Arginine is the signature residue of this site on an mRNA interferase from Protofrankia. It recurs across helix, strand and loop, among leucines, prolines and aspartates. The binder is an antibody Fv, numbered sequentially along each chain.

Target: MTPGEVLLVDLDPVAGNEQGGLRPVVVISNTGYDQLVAGRLLVVCPITSRDRALAHHVPVTRAPTHRLNRPSWVMCEQPRTISSRRVSRRLGTLAPTDIDQVAVVVRRLLHHE

Starting design: VH: EVQLVESGGGLVQPKGSLKLSCAASGFTFSDFGMNWVRQAPGKGLEWVARIRDKSNNYVTYYADSVKDRFTISRDDSQSMLYLQMNNLKTEDTAMYYCVRGALEYWGQGTSVTVSS VL: DIQMTQSPASLSASVGETVTITCRASGNIDENLAWFQQKQGKSPQLLVYNGILLQDGVPSRFSGSGSGTQYSLKINSLQPEDFGSYYCQHQEGNLFTFGGGTKLEIK

The predicted pose of the binder on its target:
Amino acid sequence: MTPGEVLLVDLDPVAGNEQGGLRPVVVISNTGYDQLVAGRLLVVCPITSRDRALAHHVPVTRAPTHRLNRPSWVMCEQPRTISSRRVSRRLGTLAPTDIDQVAVVVRRLLHHE
Amino acid sequence: EVQLVESGGGLVQPKGSLKLSCAASGFTFSDFGMNWVRQAPGKGLEWVARIRDKSNNYVTYYADSVKDRFTISRDDSQSMLYLQMNNLKTEDTAMYYCVRGALEYWGQGTSVTVSS
Amino acid sequence: DIQMTQSPASLSASVGETVTITCRASGNIDENLAWFQQKQGKSPQLLVYNGILLQDGVPSRFSGSGSGTQYSLKINSLQPEDFGSYYCQHQEGNLFTFGGGTKLEIK
């Protein structure tokens, strides 16, 4: 799995009040991490169909490379680690500019200078 | 292909006990939470119980209507889900479904009738 | 505890008509809502998840919409195979709640 792949997964909640259910997600973990864990774990961000006008929600550009056929946003504030065996289906890959923007936003949320 | 096959339903008297089983195949069972959902004849759907996957320490949850009477359990080595039903009431008469995860895959159900 | 109020309880329609079924939650469920179809004598099947996303293999004449506390399932150009019961469902953490159901009958 490489960054920008869009997957349909069961996001089983860790705590009782976390977001759960069957959701599209985008892979944000890089190939180095994928090799380190022998493809067993992925770090992902959920995708929502709701425009909440939040700066950390990256809009998804419609593209022939993925099957998100409705307006969609990546929730960069909600990264989660999942087992790759939870993947129900692949929905394609984000446009390259969207992959880059997701990476930028996630990095800024996880680390400060 | 994901498959869920329930068994163990039948006719039981009030205050009796029954144990339902669900055989799972076509996926890594230990990675998924599992549920029981029931449907009384001519009525809607009612979630009954959930058991978390191995990585979430098999924590269990119950609807208030069955709490302290029903016990959900699983055996990951055999890919089996169970529902132990004690002190059964006529209101527990229903089709019982084995359901994976966020309810995305359903078995065909097993019928339980609680009647004198 | 979130309660799901589904309406109408029953609905008669002809093939080719468009129908809308609604589901209202007693509190904000933040798009964590699914729609299920149950044909006579069969187990339920997932149609829509996360409020608006179609399960694979579901015809595009089905669509979900809504936000906050109010959600709808729309079926355009009804086909004979669409008749049956429909349920909305919310997951709040590890707890699941269904709407009361809507029986869609052929006129």
């Amino acid at each position: 799995m490489t960054p920008g792949e869009v997957l349909l997964v069961d996001l089983d909640p860790v705590a009782g009040n976390e977001q759960g259910g069957l959701r599209p997600v985008v892979v944000i973990s890089n190939t180095g991490y994928d090799q380190l864990v022998a493809g067993r774990l992925l770090v992902v961000c959920p995708i929502t169909s709701r425009d909440r006008a939040l700066a950390h929600h990256v809009p998804v550009t419609r593209a022939p490379t993925h099957r998100l056929n409705r307006p969609s946003w990546v929730m960069c504030e909600q990264p989660r680690t999942i087992s790759s065996r939870r993947v129900s289906r692949r929905l394609g890959t984000l446009a390259p500019t969207d992959i880059d923007q997701v990476a930028v936003v996630v990095r800024r949320l996880l680390h400060h200078e | 292909e994901v498959q869920l096959v329930e068994s163990g339903g039948g006719l039981v008297q009030p205050k009796g006990s029954l144990k339902l089983s669900c055989a799972a195949s076509g996926f890594t069972f230990s990675d998924f939470g599992m549920n029981w959902v029931r449907q009384a004849p001519g009525k809607g759907l009612e979630w009954v119980a959930r058991i978390r996957d191995k990585s979430n320490n098999y924590v269990t949850y119950y609807a208030d209507s069955v709490k302290d009477r029903f016990t959900i359990s699983r055996d990951d080595s055999q890919s089996m889900l169970y529902l132990q039903m004690n002190n059964l009431k006529t209101e527990d008469t229903a089709m019982y479904y084995c359901v994976r995860g966020a309810l995305e895959y359903w078995g065909q159900g097993t019928s339980v009738t609680v009647s004198s | 505890d979130i309660q799901m109020t589904q309406s109408p309880a029953s609905l008669s329609a002809s093939v080719g008509e468009t129908v809308t079924i609604t589901c209202r939650a007693s509190g904000n469920i933040d798009e964590n809502l699914a729609w299920f179809q149950q044909k006579q004598g069969k187990s339920p099947q997932l149609l829509v998840y996360n409020g608006i996303l179609l399960q694979d293999g579901v015809p595009s004449r089905f669509s979900g919409s809504g936000s906050g506390t109010q959600y709808s399932l729309k079926i355009n150009s009804l086909q004979p195979e669409d008749f049956g019961s429909y349920y909305c469902q919310h997951q709040e953490g590890n707890l699941f709640t269904f709407g009361g159901g809507t029986k869609l009958e052929i006129k």

All structures and outcomes here are computed rather than measured, so real binding may differ. The starting design has no reliably predicted position on the target.

## Mutant 1

Gain, loss or no change from tyrosine in place of heavy-chain Asn56, with leucine and tyrosine in place of light-chain Asn32 and Glu92?

Prediction: loss. Neither design docks convincingly, so contacts cannot explain the difference.

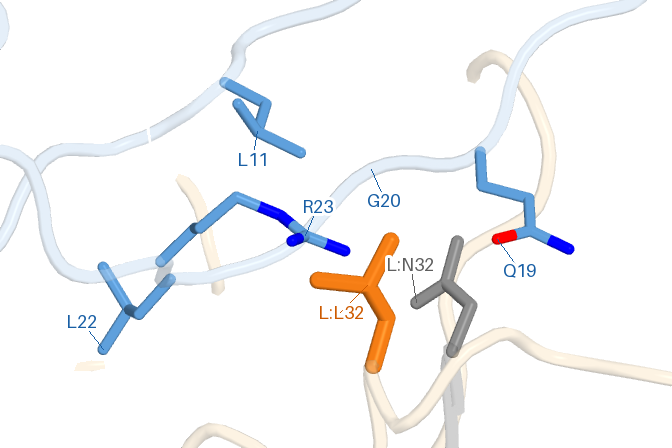
Leucine (orange) in place of light-chain Asn32 (gray), with target Gln19, Leu22 and Arg23 (blue). In every panel, a dashed line is a polar contact in that particular model; the discussion ignores those that don't recur across predictions.

## Mutant 2

Is the binder stickier with asparagine in place of heavy-chain Asp53, plus glycine and tyrosine in place of light-chain Ile52 and Leu53?

Prediction: yes, stickier. A well-defined complex appears. The tyrosine nestles against target Pro24, Ser49, Leu68 and Arg70, hydrogen-bonding to Ser72 and the Thr48 backbone. A ring with a polar tip plausibly suits this mixed patch. The other new residues only graze the target, though they may contribute. All three carry forward as the running best.

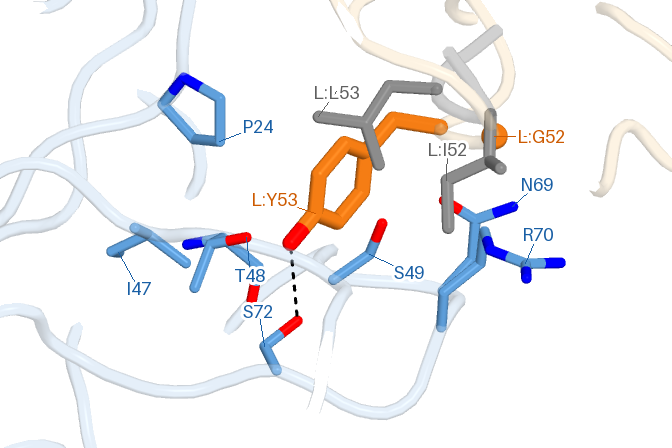
Tyrosine and glycine in place of light-chain Leu53 and Ile52, with target Pro24, Arg70 and Ser72.

## Mutant 3

Are isoleucine, alanine and serine in place of heavy-chain Asp31, Gly33 and Ala102, with asparagine in place of light-chain Asp56, expected to enhance or reduce affinity?

Prediction: enhancing. Serine keeps alanine's backbone hydrogen bond to target Asp10 and adds another through its hydroxyl. Isoleucine lies against target Arg85 and Arg86, bonding to the latter through its backbone, while the new alanine brushes Asp12. Together these may outweigh the lost salt bridges to target Arg85, Arg67 and Arg89. All four substitutions stay.

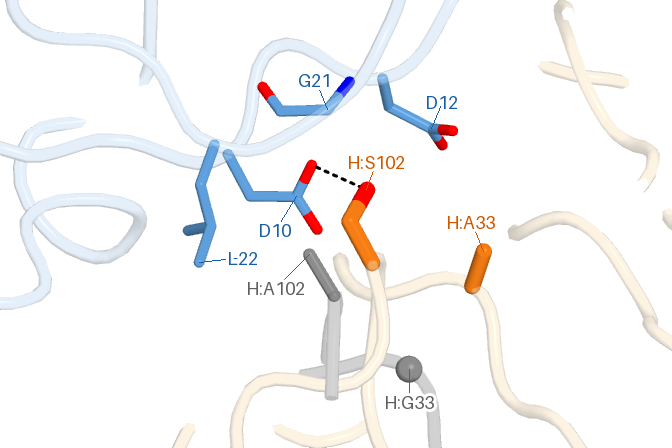
Serine and alanine in place of heavy-chain Ala102 and Gly33, with target Asp10, Asp12 and Gly21.

## Mutant 4

Gain, loss or no change from isoleucine and leucine in place of heavy-chain Thr28 and Arg50, with aspartate and tryptophan in place of light-chain Asn28 and Tyr53?

Prediction: essentially no change. Tryptophan covers tyrosine's patch and still bonds to target Ser72. Leucine gives up a salt bridge to target Asp12 while aspartate gains one to target Arg50, perhaps an even trade. None is kept.

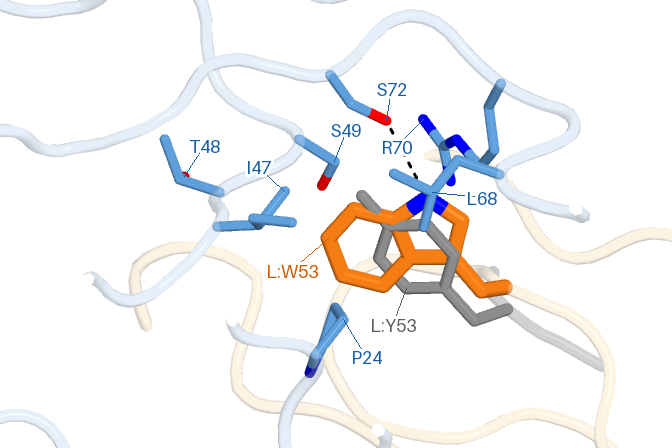
Tryptophan in place of light-chain Tyr53, with target Pro24, Ile47 and Ser72.

## Mutant 5

Do valine and glycine in place of heavy-chain Ile31 and Arg50, with phenylalanine in place of light-chain Tyr49, make the binder stickier?

Prediction: no, less sticky. Phenylalanine still meets target Leu8 and Leu22, but valine loses the packing against Arg86. Glycine drops the salt bridge to target Asp12 and, unlike leucine earlier, offers no replacement contact, which may contribute.

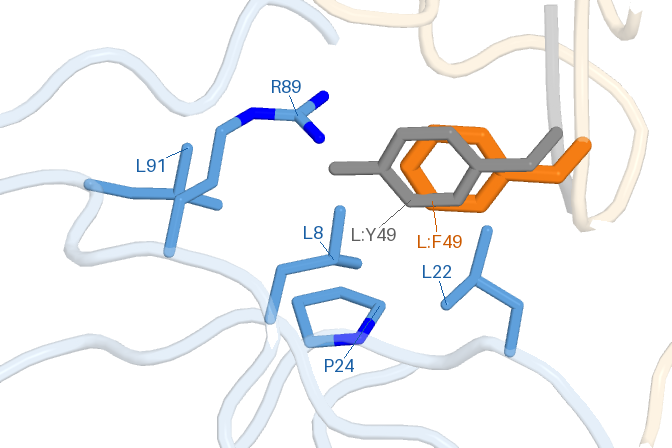
Phenylalanine in place of light-chain Tyr49, with target Leu8 and Leu22.

## Mutant 6

Should leucine and valine in place of heavy-chain Ile31 and Ala33, with arginine in place of light-chain Tyr49, enhance or reduce affinity?

Prediction: strongly reducing. The binder's placement becomes uncertain. Putting a charge where tyrosine meets the greasy target Leu8 and Leu22 is one possible cause, though the heavy-chain substitutions could also matter.

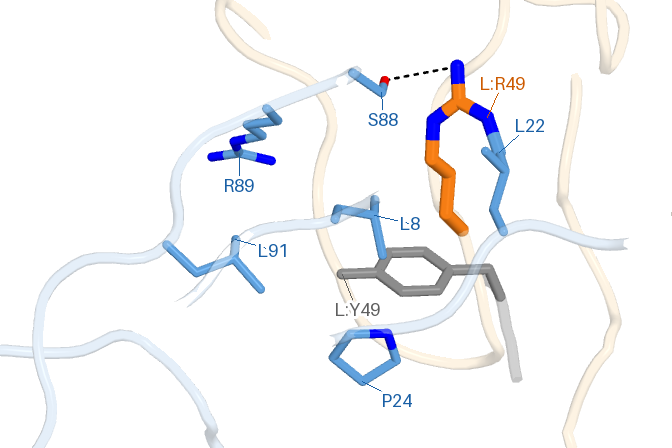
Arginine in place of light-chain Tyr49, with target Leu8, Leu22 and Arg89.

## Mutant 7

Gain, loss or no change from threonine and arginine in place of heavy-chain Ile31 and Gly101, with serine and leucine in place of light-chain Asn32 and Tyr53?

Prediction: a large loss. No dependable complex forms in the model. Leucine cannot supply tyrosine's bond to target Ser72, and arginine may crowd the space beside target Asp10.

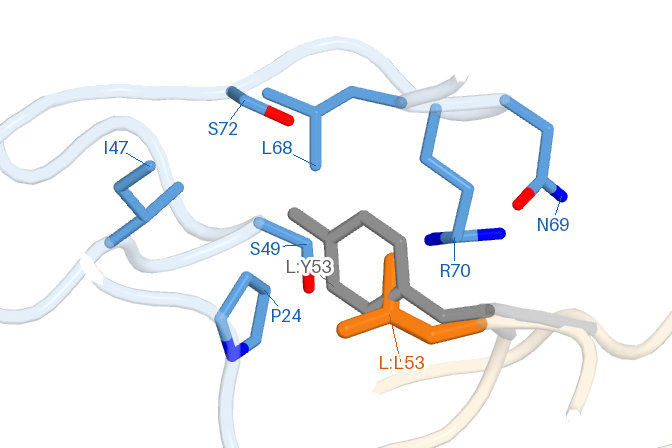
Leucine in place of light-chain Tyr53, overlaid on the earlier pose, with target Pro24, Leu68 and Ser72.

## Mutant 8

Does asparagine in place of heavy-chain Ser102 make the binder stickier?

Prediction: no, far less sticky. This substitution alone unsettles the docking. Serine fits against target Asp10 and Gly21, and alanine also allows a defined complex, so the space probably favors small side chains.

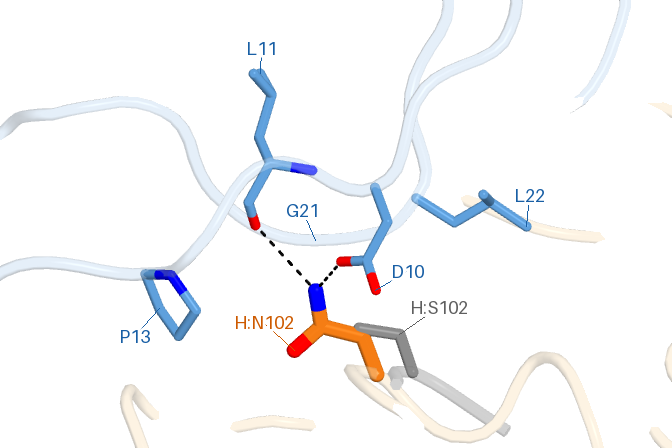
Asparagine in place of heavy-chain Ser102, with target Asp10, Gly21 and Leu22.

## Mutant 9

Is aspartate in place of light-chain Asn94 expected to be affinity-enhancing or affinity-reducing?

Prediction: enhancing. Asparagine skims target Pro13 and aspartate makes no lasting contact, so the benefit looks indirect. Heavy-chain Ala33 and Asn53 now press against that proline, and heavy-chain Arg52 shifts its hydrogen bond from the backbone of target Pro13 to that of Val14. The aspartate stays.

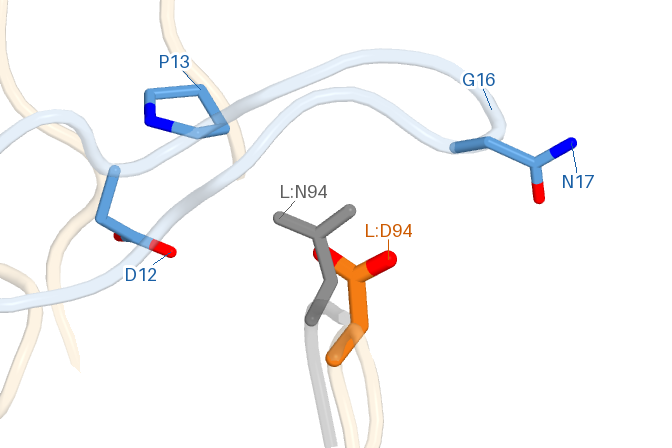
Aspartate in place of light-chain Asn94, with target Asp12 and Pro13.

## Mutant 10

Gain, loss or no change from valine in place of heavy-chain Ile31 and alanine in place of light-chain Tyr53?

Prediction: a large loss. The binder has no clear resting place. Removing the ring that covers target Pro24 and Leu68 is the likelier cause, since valine is compatible with docking in mutant 5.

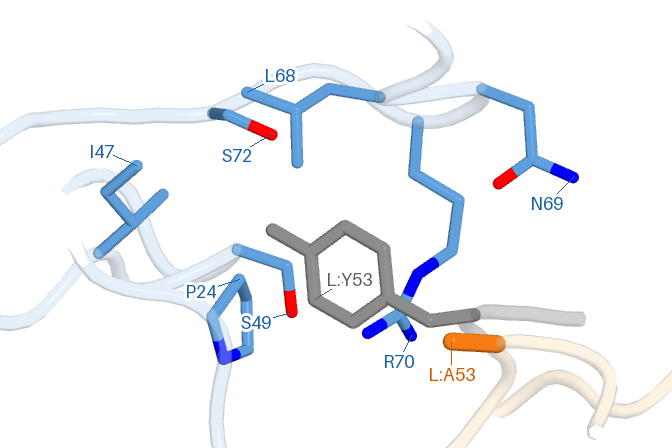
Alanine in place of light-chain Tyr53, with target Pro24, Leu68 and Ser72.

## Mutant 11

Is the binder stickier with tyrosine and lysine in place of heavy-chain Phe32 and Arg50, plus asparagine and arginine in place of light-chain Asp30 and Gly51?

Prediction: no, far less sticky. Asparagine forfeits salt bridges to target Arg50 and Arg52, and lysine misses the one to target Asp12. The new arginine sits near the similarly charged target Arg70. These costs seem to outweigh fresh hydrogen bonds from arginine to target Ser49 and from tyrosine to the target's Arg85 backbone.

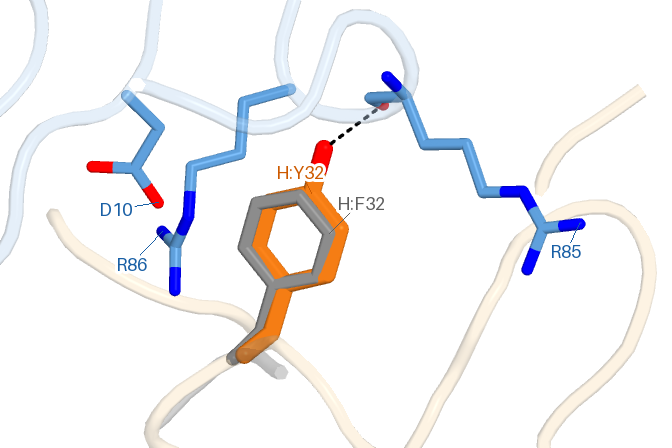
Tyrosine in place of heavy-chain Phe32, with target Asp10, Arg85 and Arg86.

## Mutant 12

Should tyrosine in place of heavy-chain Ser102 and asparagine in place of light-chain Asp30 enhance or reduce affinity?

Prediction: strongly reducing. The docking is unresolved. Tyrosine is probably too bulky beside target Asp10, and asparagine removes the charge that pairs with target Arg50 and Arg52.

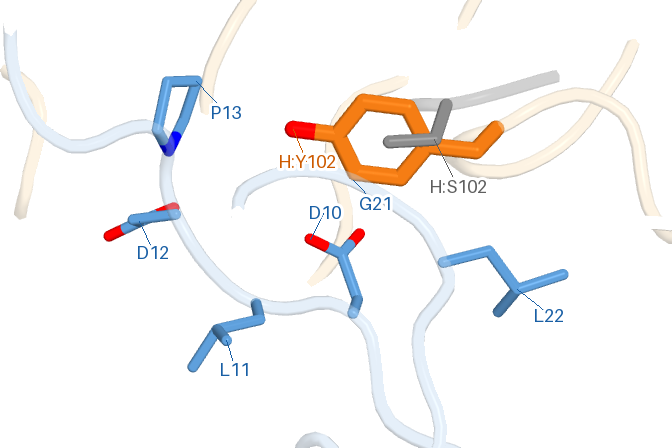
Tyrosine in place of heavy-chain Ser102, with target Asp10, Gly21 and Leu22.

## Mutant 13

Gain, loss or no change from tyrosine in place of light-chain Gln55?

Prediction: gain. Glutamine hydrogen-bonds to target Arg89, whereas tyrosine leans on target Leu8, plausibly burying more nonpolar surface. Heavy-chain Tyr105 picks up a bond to that arginine as heavy-chain Glu104 loses its salt bridge there, and light-chain Glu31 bonds to target Thr48. This becomes the running best.

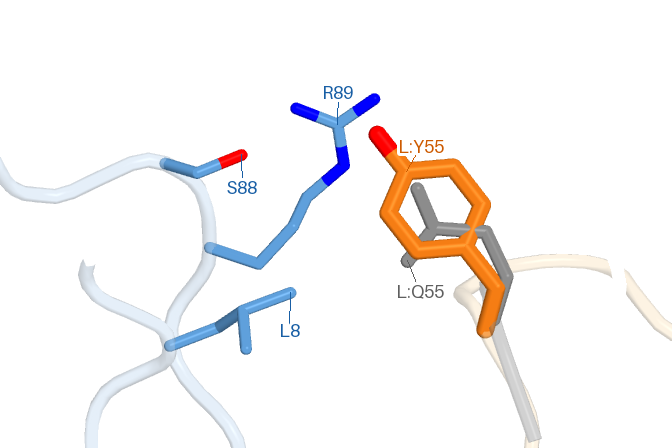
Tyrosine in place of light-chain Gln55, with target Leu8, Ser88 and Arg89.

## Mutant 14

Does asparagine in place of light-chain Tyr49, with arginines in place of light-chain Gly52 and Tyr53, make the binder stickier?

Prediction: no, far less sticky. No trustworthy placement remains. Both rings around target Pro24 are gone, and target Arg70 may repel the added positive charges.

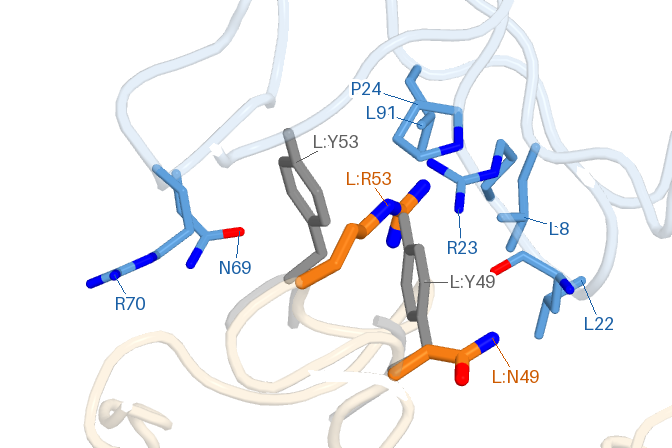
Arginine and asparagine in place of light-chain Tyr53 and Tyr49, overlaid on the earlier pose, with target Leu22, Pro24 and Arg70.

## Mutant 15

Are lysine in place of heavy-chain Arg50 and aspartate in place of light-chain Asn56 expected to enhance or reduce affinity?

Prediction: enhancing. Here lysine preserves the salt bridge to target Asp12. Where asparagine simply rests on target Arg89, the restored aspartate pairs with both Arg67 and Arg89. Either substitution could be responsible, and both are kept.

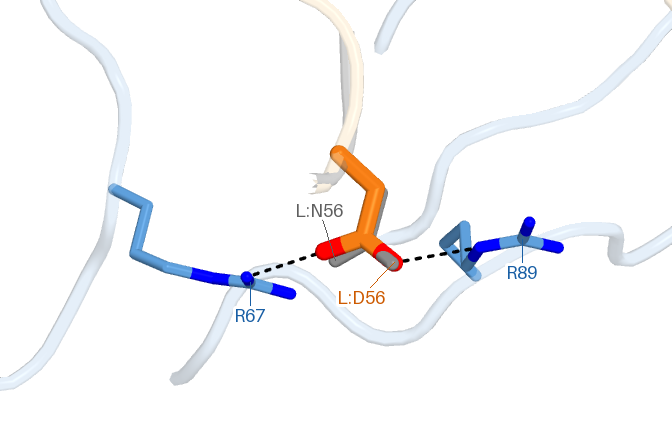
Aspartate in place of light-chain Asn56, with target Arg67 and Arg89.

## Mutant 16

Gain, loss or no change from tryptophan in place of light-chain Asp56?

Prediction: essentially no change. Tryptophan lies against target Arg67 and Arg89. Aromatic rings interact favorably with arginine, which may offset the lost salt bridges. The running best retains aspartate.

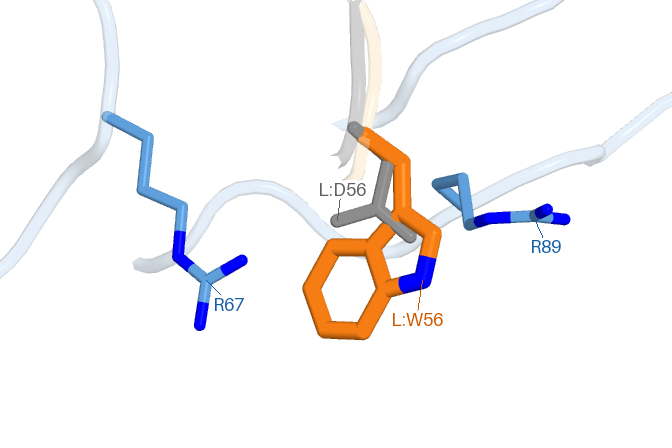
Tryptophan in place of light-chain Asp56, with target Arg67 and Arg89.

## Mutant 17

Is the binder stickier with valine, asparagine and threonine in place of heavy-chain Asn53, Ser102 and Glu104, plus phenylalanine in place of light-chain Tyr49?

Prediction: no, far less sticky. Valine maintains contact with target Pro13, but asparagine loses serine's backbone bond to Asp10, and phenylalanine lets go of Arg23 and Pro24. Threonine lacks glutamate's bond to target Ser88, and heavy-chain Tyr105 releases target Ser88 and Arg89. Mutant 8 makes asparagine a leading suspect.

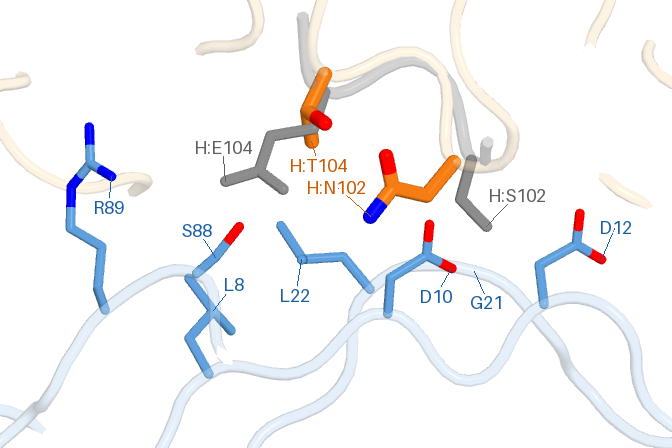
Asparagine and threonine in place of heavy-chain Ser102 and Glu104, with target Asp10, Leu22 and Ser88.

## What this target wants

The overall best is mutant 15, with a confidently modelled interface and far better predicted binding than the start.

Final design: VH: EVQLVESGGGLVQPKGSLKLSCAASGFTFSIFAMNWVRQAPGKGLEWVAKIRNKSNNYVTYYADSVKDRFTISRDDSQSMLYLQMNNLKTEDTAMYYCVRGSLEYWGQGTSVTVSS VL: DIQMTQSPASLSASVGETVTITCRASGNIDENLAWFQQKQGKSPQLLVYNGGYLYDGVPSRFSGSGSGTQYSLKINSLQPEDFGSYYCQHQEGDLFTFGGGTKLEIK

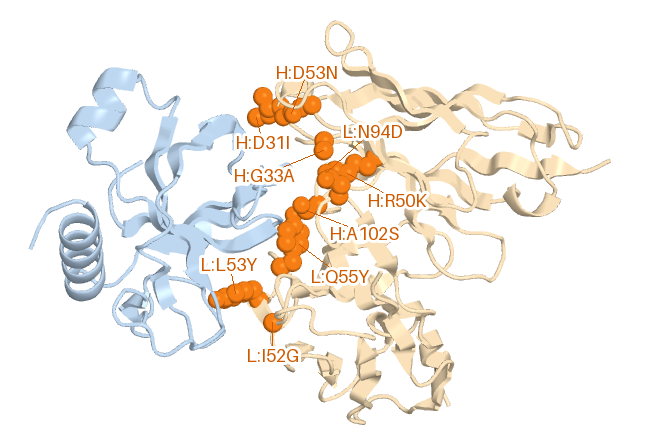
The final complex, with the target pale blue, the binder pale orange and side chains that differ from the start as orange spheres.

The predictions favor light-chain tyrosines at 49, 53 and 55, covering target Leu8, Leu22, Pro24 and Leu68. Position 53 appears to need a ring that can hydrogen-bond, with tryptophan a plausible alternative. On the heavy chain, they favor a small residue at 102, particularly serine, facing target Asp10. Heavy-chain Ile31 rests on target Arg85, heavy-chain Arg52, Asn53 and Asn56 surround target Pro13, and heavy-chain Glu104 and Tyr105 bond to target Ser88.

The favored design also matches charges: heavy-chain Lys50 with target Asp12, light-chain Asp30 with target Arg50 and Arg52, and light-chain Asp56 with target Arg67 and Arg89, where tryptophan does about as well.

The clearest predicted hazard is a side chain larger than serine at heavy-chain 102. Replacing light-chain Tyr49, removing the ring at light-chain 53, neutralizing light-chain Asp30 and adding positive charge near target Arg70 also look unfavorable, although each appears only alongside other substitutions.